# A helical minibinder against a bacterial ubiquitin-like domain

The target was a bacterial protein containing a ubiquitin-like domain. Its site combined strands with a neighbouring helix, and the binder was a helical protein of 67 residues.

Target sequence: MGMLTVNIWDATGAKRQEVQMPDDAPVNRILAVLLEKMKFPQHGPDGQLLSYKFHHKNSGKQLLDDQTLSSAGVKDGDILRLQPEITAGGWRFGAECSAMPVCQTSRG

Starting binder: SPAMERVADRLTEQEVARRVSSRRLRRRLIRNLKRFMRRLLRRTPMSADEIRSRLDNNTDIAAELMA

This is the structural model for those sequences.
Amino acid sequence: MGMLTVNIWDATGAKRQEVQMPDDAPVNRILAVLLEKMKFPQHGPDGQLLSYKFHHKNSGKQLLDDQTLSSAGVKDGDILRLQPEITAGGWRFGAECSAMPVCQTSRG
Amino acid sequence: SPAMERVADRLTEQEVARRVSSRRLRRRLIRNLKRFMRRLLRRTPMSADEIRSRLDNNTDIAAELMA
């Protein structure tokens, strides 16, 4: 078990932080901890649920949730970008969406 | 600066001791965080407040992942 220094960037690259992490920690656990500690939003501007993935900038690959930093080939000083993606759970089945507010009868 | 490195060393010990109860993990984490902070200070001078902010976040993250 070793410690890596990793550069964590948000999607725009405006928020950058060097973080010490164990090289044998699972990616999904790292994501959960970082989202909480760095206060990344869980919902987009339209209310969509976001899930985050790491993009390993140095290799150009997206890390899989069940990998570790070592198994993904992340080295000391590498950049991991937290990339939000829209979760597919926004499906509608049987048109059970909330009612539209178009049936207003009041006058202004 | 040697003065800021001493501040970082002291704060590292305090922040790790607050979060990590295992003596083995504390010693390892303190060693790694001290080395990390000294490297940062050699590249970029930081105030005590900036040092504390970096250590608080890093210690919290590392302690959670090592638990």

The target's strands contributed Met3, Thr5 and Gln17 through Pro22, while its helix supplied Arg29, Ile30, Val33, Leu34, Lys37 and Met38. Its Met1 and Asp76 lay in loops. All structures and binding changes were computed predictions, not experimental measurements. Each design was compared with the parent sequence, the best one at that point.

## The third helix and its surroundings

The first design put lysine in place of Arg28, arginine in place of Thr44 and leucine in place of Ala62. Its complex was predicted to form more readily. On the binder's third helix, Ala62 had only grazed target Met3 and Gln20, whereas leucine rested against both and reached Met21. Binder position 28 remained marginal, and position 44 had no lasting contact. Elsewhere, binder Arg39 gained a salt bridge to target Asp76, and binder Leu33 loosened from target Gln20. Fuller packing by leucine was a plausible cause, though no substitution was isolated. All three were carried forward.

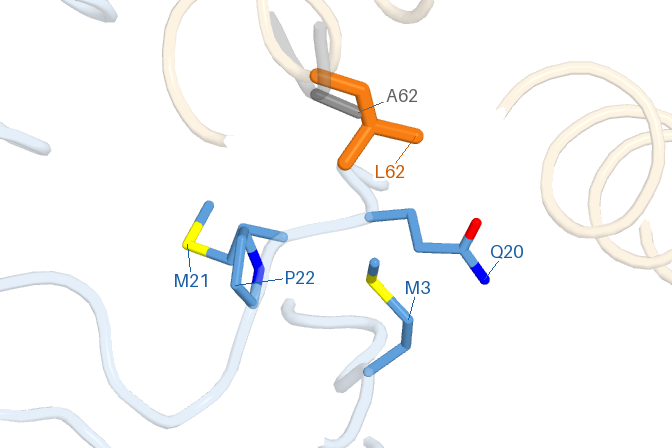
Leucine (orange) in place of binder Ala62 (gray), with target Met3, Gln20, Met21 and Pro22 in blue. Here and below, any dashes link polar atoms that lie close in one sampled model; only those that persist from model to model count as bonds in the text.

With serine in place of Asp60, the next design ranked about level with the parent sequence for predicted binding. Both side chains lay against target Lys37, suggesting that a negative charge was dispensable here. Asp60 stayed.

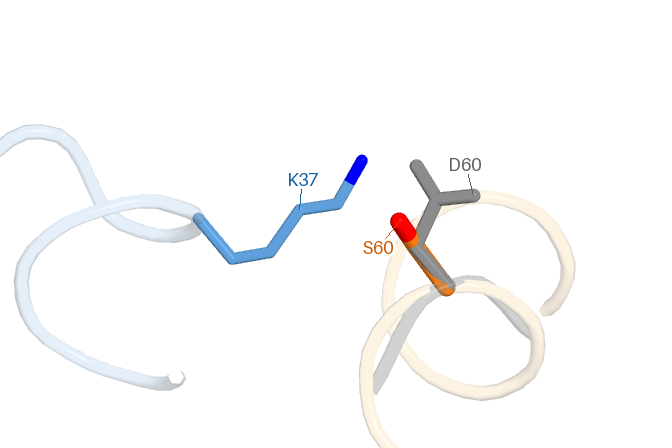
Serine in place of binder Asp60, beside target Lys37.

Leucine in place of Asn57 brought a gain in predicted affinity. Asparagine had only brushed target Gln17 and Lys37, but leucine nestled against both and against Met38. A nonpolar side chain probably suited the methionine and the hydrocarbon stem of the lysine. Binder Met66 also gained contact with target Pro22, while binder Asn58 lost a hydrogen bond to the backbone of target Glu18. Leu57 was kept.

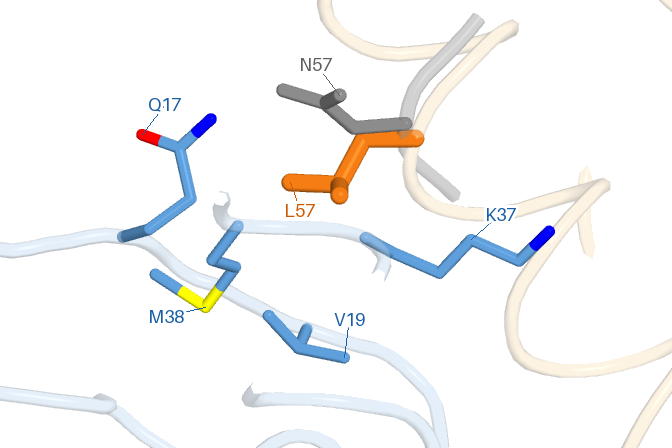
Leucine in place of binder Asn57, with target Gln17, Val19, Lys37 and Met38.

Serine in place of Arg54 was classed as enhancing modelled affinity. Arginine had skimmed target Gln17 and Glu18, and serine skimmed only Glu18. Around them, binder Leu40 settled against that glutamate, binder Arg44 took over its salt bridge from Arg43, and binder Phe36 reached target Val19. Contacts from binder Leu62 to target Met21 and binder Met66 to target Pro22 were lost. Removing a long side chain may have let its neighbours fit the strand better. Ser54 joined the parent sequence.

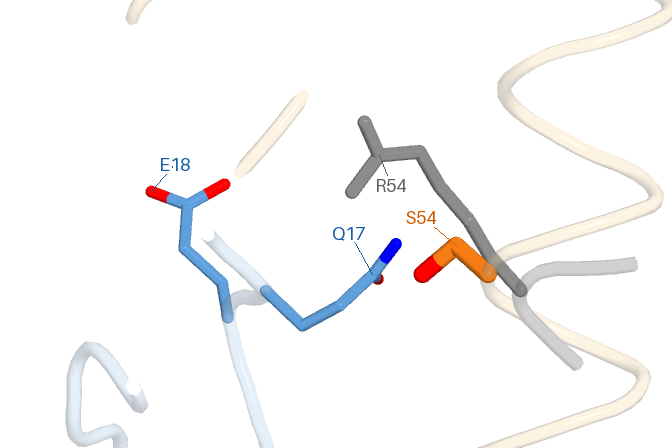
Serine in place of binder Arg54, near target Gln17 and Glu18.

## Along the target's strands

Restoring arginine in place of Lys28 made for an essentially unchanged binder in the prediction. Either residue, on the second helix, made only glancing contact with target Met1, so this position had probably added little to the first design's gain. Lys28 remained.

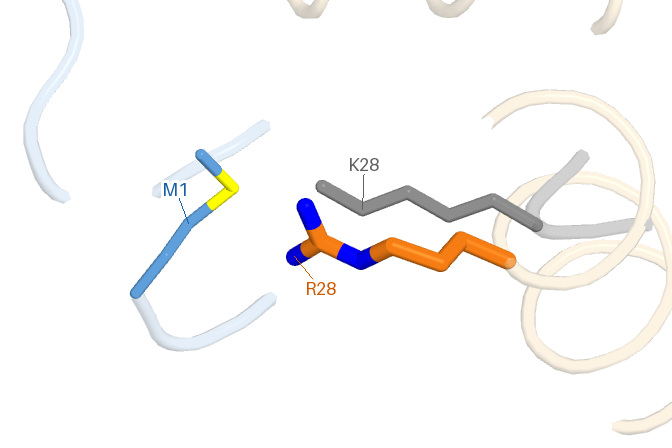
Arginine in place of binder Lys28, near target Met1.

With glutamine in place of Phe36, threonine in place of Arg39 and histidine in place of Arg43, the complex was expected to form about as readily. The phenyl ring had covered target Thr5, Glu18, Val19 and Gln20. Glutamine touched only Gln20 but hydrogen-bonded to it. Both arginines' salt bridges to target Asp76 disappeared, and binder Leu62 regained target Met21. Gains may have offset losses, or the lost contacts may have mattered little. None of these substitutions was kept.

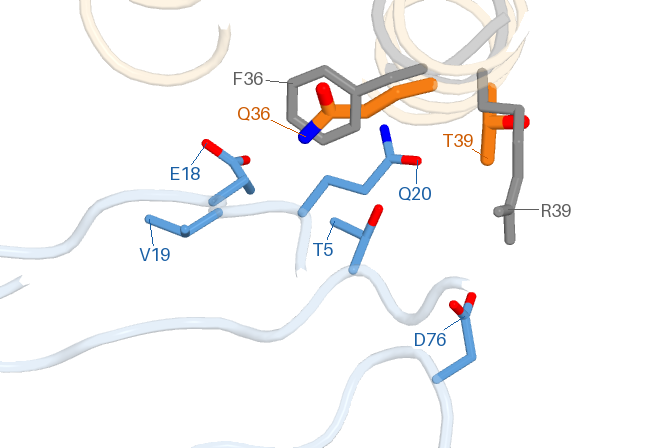
Glutamine and threonine in place of binder Phe36 and Arg39, with target Thr5, Glu18, Val19, Gln20 and Asp76.

Compared with the parent sequence, a design with asparagine back in place of Leu57 ranked lower for predicted binding. Asparagine touched target Gln17 and hydrogen-bonded to it, but gave up target Lys37 and Met38. The polar bond apparently could not replace nonpolar packing against the target's helix, and Leu57 stayed.

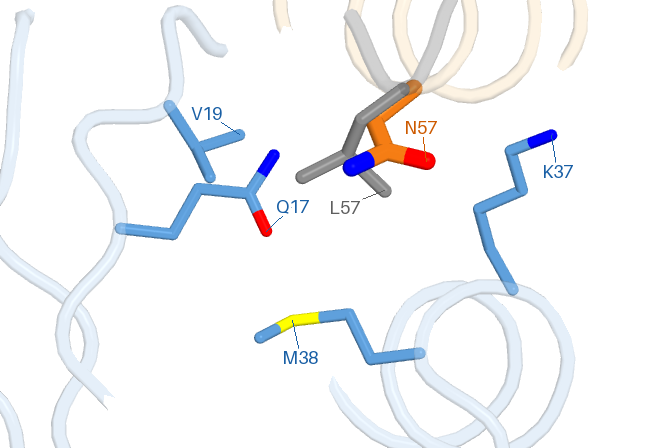
Asparagine in place of binder Leu57, with target Gln17, Val19, Lys37 and Met38.

Tryptophan in place of Arg43 gave no appreciable change in computed affinity. A salt bridge to target Asp76 was exchanged for ring contact with target Thr5, suggesting that this position tolerated quite different chemistries. Arg43 was retained.

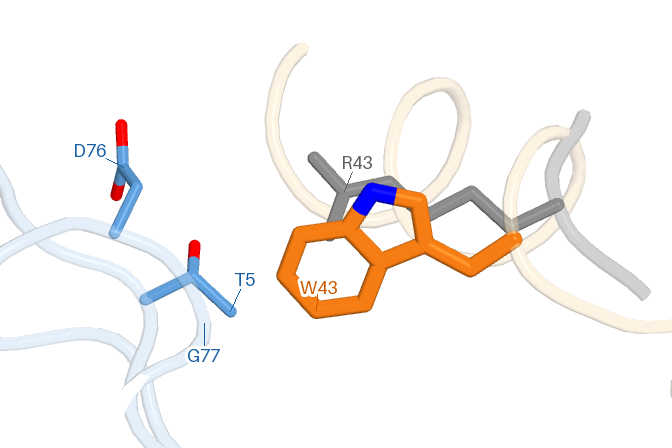
Tryptophan in place of binder Arg43, with target Thr5, Asp76 and Gly77.

Threonine in place of Leu33 was predicted to be affinity-reducing. Both residues scarcely reached target Gln20, so their own contacts did not explain the result. Nearby, the salt bridge to target Glu18 passed from binder Arg44 to Arg43, binder Asn58 lost its bond to that glutamate's backbone, and binder Leu62 gained target Met21. Threonine favors helices less than leucine does and may have unsettled the second helix. Leu33 stayed.

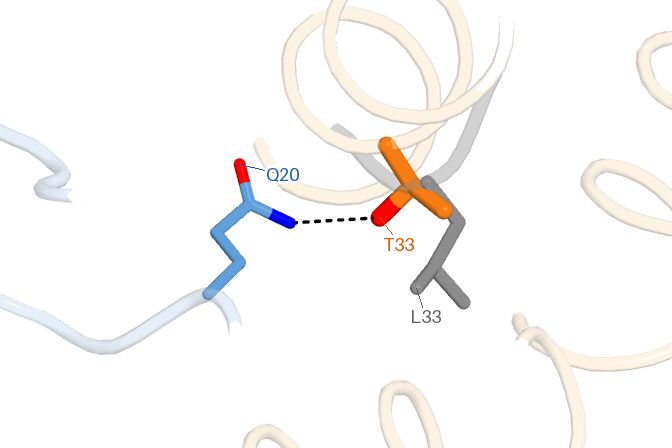
Threonine in place of binder Leu33, near target Gln20.

Isoleucine in place of Asn32, together with arginine in place of Asp56, made for a better predicted binder. Asparagine had leaned on target Met3, and isoleucine spanned both Met3 and Gln20, although binder Met66 lost contact with that methionine. Position 56 had no stable target contact before or after. A hydrophobic partner for target Met3 was a reasonable explanation, but an indirect effect of Arg56 could not be excluded. Both substitutions were carried forward.

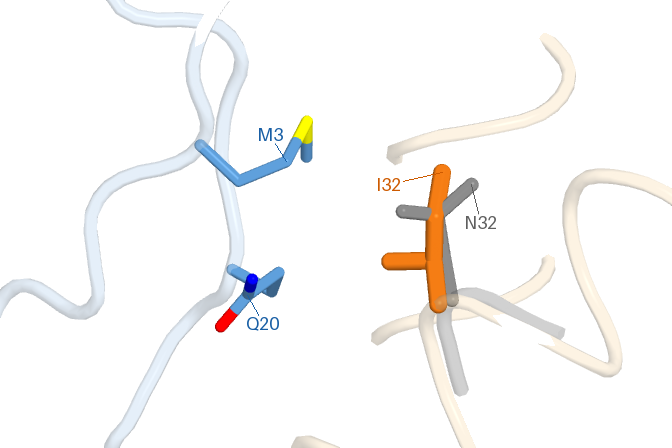
Isoleucine in place of binder Asn32, with target Met3 and Gln20.

With valine in place of Arg35, the complex was predicted to form about as readily as before. Neither side chain engaged the target consistently, which probably explained the indifference to size and charge. Arg35 remained.

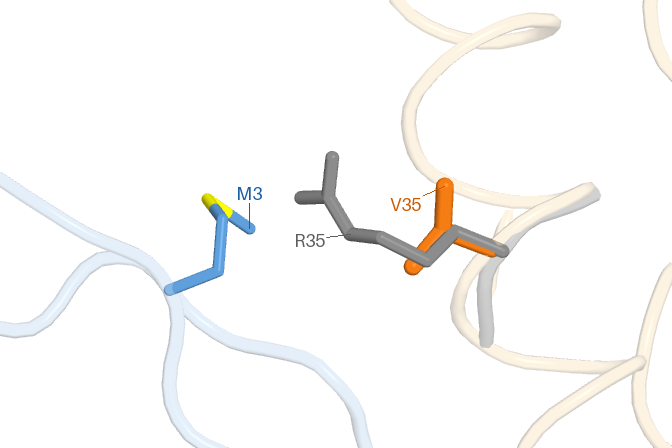
Valine in place of binder Arg35, with target Met3.

A design with asparagine in place of Phe36 and glutamine in place of Asp60 ranked far below the parent sequence for predicted binding. Asparagine kept contact with target Gln20 and hydrogen-bonded to Thr5, but lost the ring's packing on Thr5 and Glu18. Position 60 still met target Lys37. Binder Arg39 gained a hydrogen bond to target Thr5, and binder Arg43 a salt bridge to target Glu18. Since glutamine at position 36 had been tolerated in another combination, asparagine may have been too short, though Gln60 could also have contributed. Neither was kept.

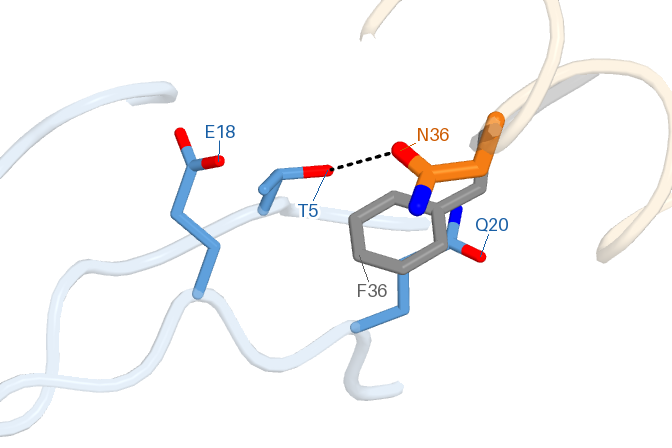
Asparagine in place of binder Phe36, with target Thr5, Glu18 and Gln20.

## Against the target's helix

Tyrosine in place of Leu65 caused a large loss in predicted affinity. Near the end of the binder's third helix, leucine had fitted against target Arg29, Ile30 and Val33, with a backbone hydrogen bond to Arg29. Tyrosine instead lay against target Pro22, Ala25, Pro26 and Arg29 and hydrogen-bonded to Asp24. Binder Ile32 also lost target Met3 and Gln20, suggesting that accommodating the large, polar-tipped ring shifted the binder. Leu65 stayed.

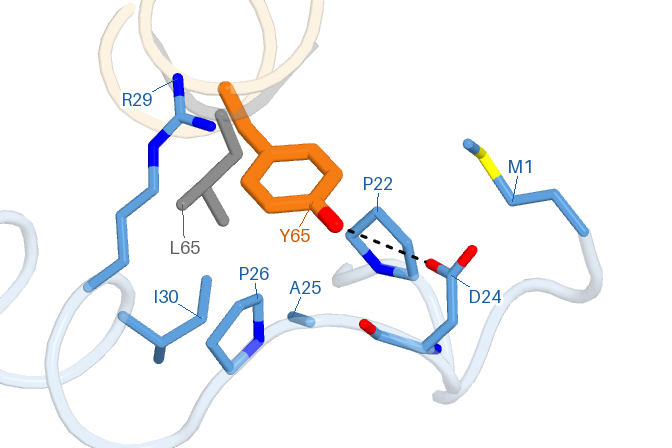
Tyrosine in place of binder Leu65, with target Pro22, Asp24, Ala25, Pro26, Arg29 and Ile30.

Tyrosine in place of Asp60 was classed as lowering modelled affinity. It kept contact with target Lys37, reached Val33 and hydrogen-bonded to Glu36. Despite further gains, including salt bridges to target Glu18 and Arg29, binder Ile61 lost target Lys37, binder Leu62 lost target Met3, and binder Leu65 lost its backbone bond to target Arg29. The ring seemed to gain contacts at its neighbours' expense, and it was not kept.

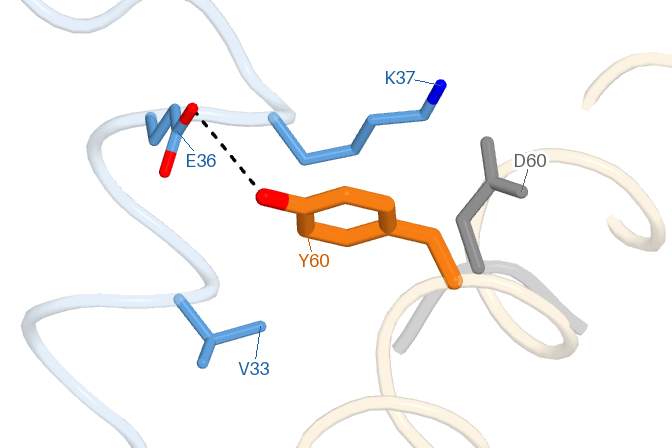
Tyrosine in place of binder Asp60, with target Val33, Glu36 and Lys37.

Alanine in place of Asp60 made for a binder of about the same predicted strength. It still touched target Lys37, although binder Arg19 now sat close to that like charge. As with serine, a small side chain appeared sufficient. The parent sequence was unchanged.

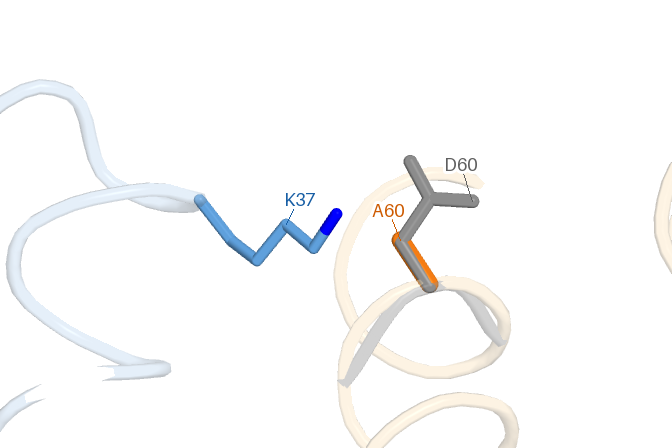
Alanine in place of binder Asp60, beside target Lys37.

With histidine in place of Arg44 and glutamate in place of Leu65, the complex was expected to form far less readily. The binder's loop lost its salt bridge to target Glu18. Glutamate paired with target Arg29 and touched Pro22, but abandoned Ile30, Val33 and the backbone hydrogen bond. A charge probably suited this hydrophobic patch poorly, although the two effects were not separated. Both substitutions were dropped.

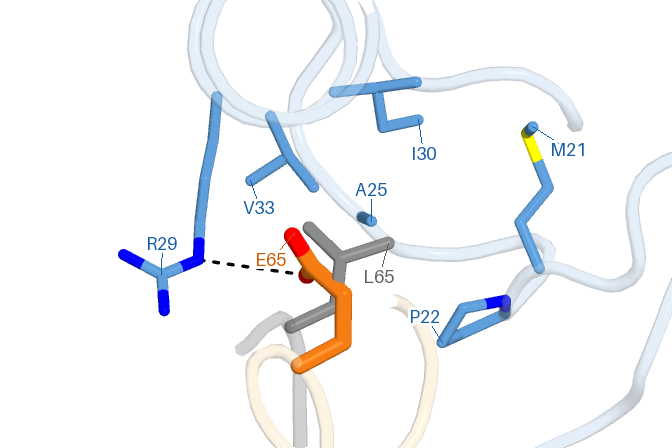
Glutamate in place of binder Leu65, with target Met21, Pro22, Ala25, Arg29, Ile30 and Val33.

Valine in place of Leu40, with phenylalanine in place of Leu65, gave a loss in computed affinity. Valine preserved contact with target Glu18. Phenylalanine retained target Arg29, Ile30 and Val33 and added Pro22 and Ala25, but lost the backbone bond to Arg29. Binder Glu64 gained a salt bridge to target Lys37. The ring may have fitted less well than leucine, or the shorter valine may have been costly. Neither was adopted.

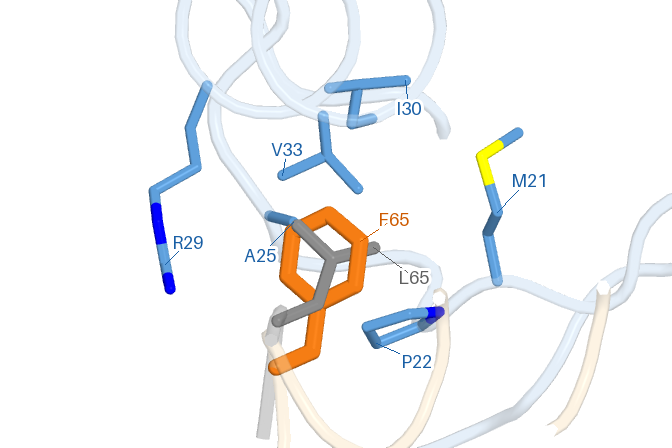
Phenylalanine in place of binder Leu65, with target Met21, Pro22, Ala25, Arg29, Ile30 and Val33.

## The whole interface

The best design carried Lys28, Ile32, Arg44, Ser54, Arg56, Leu57 and Leu62. It ranked far above the start for predicted binding, and its interface was modelled with confidence.

Final binder: SPAMERVADRLTEQEVARRVSSRRLRRKLIRILKRFMRRLLRRRPMSADEIRSSLRLNTDILAELMA

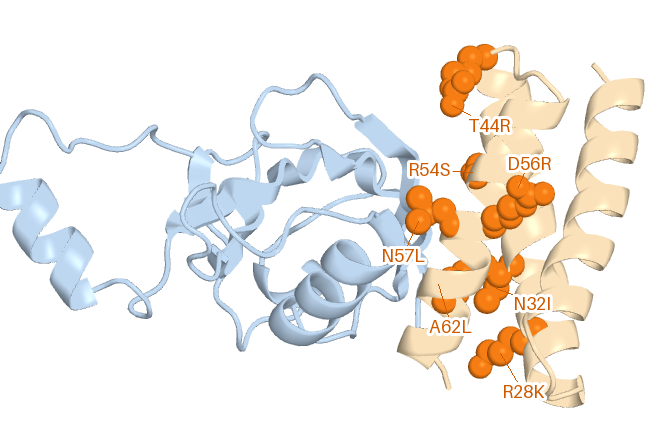
The final complex, with the target pale blue, the binder pale orange and side chains that differ from the start as orange spheres.

The predictions favored an aliphatic face on the binder's third helix: Leu57 against target Lys37 and Met38, Ile61 against target Val19, Val33 and Leu34, Leu62 against target Met3, and Leu65 against target Ile30 and Val33. On the second helix, Ile32, Phe36 and Leu40 covered the target's strands. Binder Asn58 hydrogen-bonded to the strand backbone, though neither it nor Ile61 was varied. Binder Arg39 and Arg44 paired with target Asp76 and Glu18, respectively.

Within the binder, the predictions also favored serine over arginine at 54 and leucine over threonine at 33, and accepted aspartate, serine or alanine at 60. They disfavored asparagine at 57, tyrosine at 60, the combination of Asn36 and Gln60, and every design with an aromatic or charged residue at 65. Overall, they favored preserving well-fitted nonpolar packing over trading it for extra hydrogen bonds or salt bridges.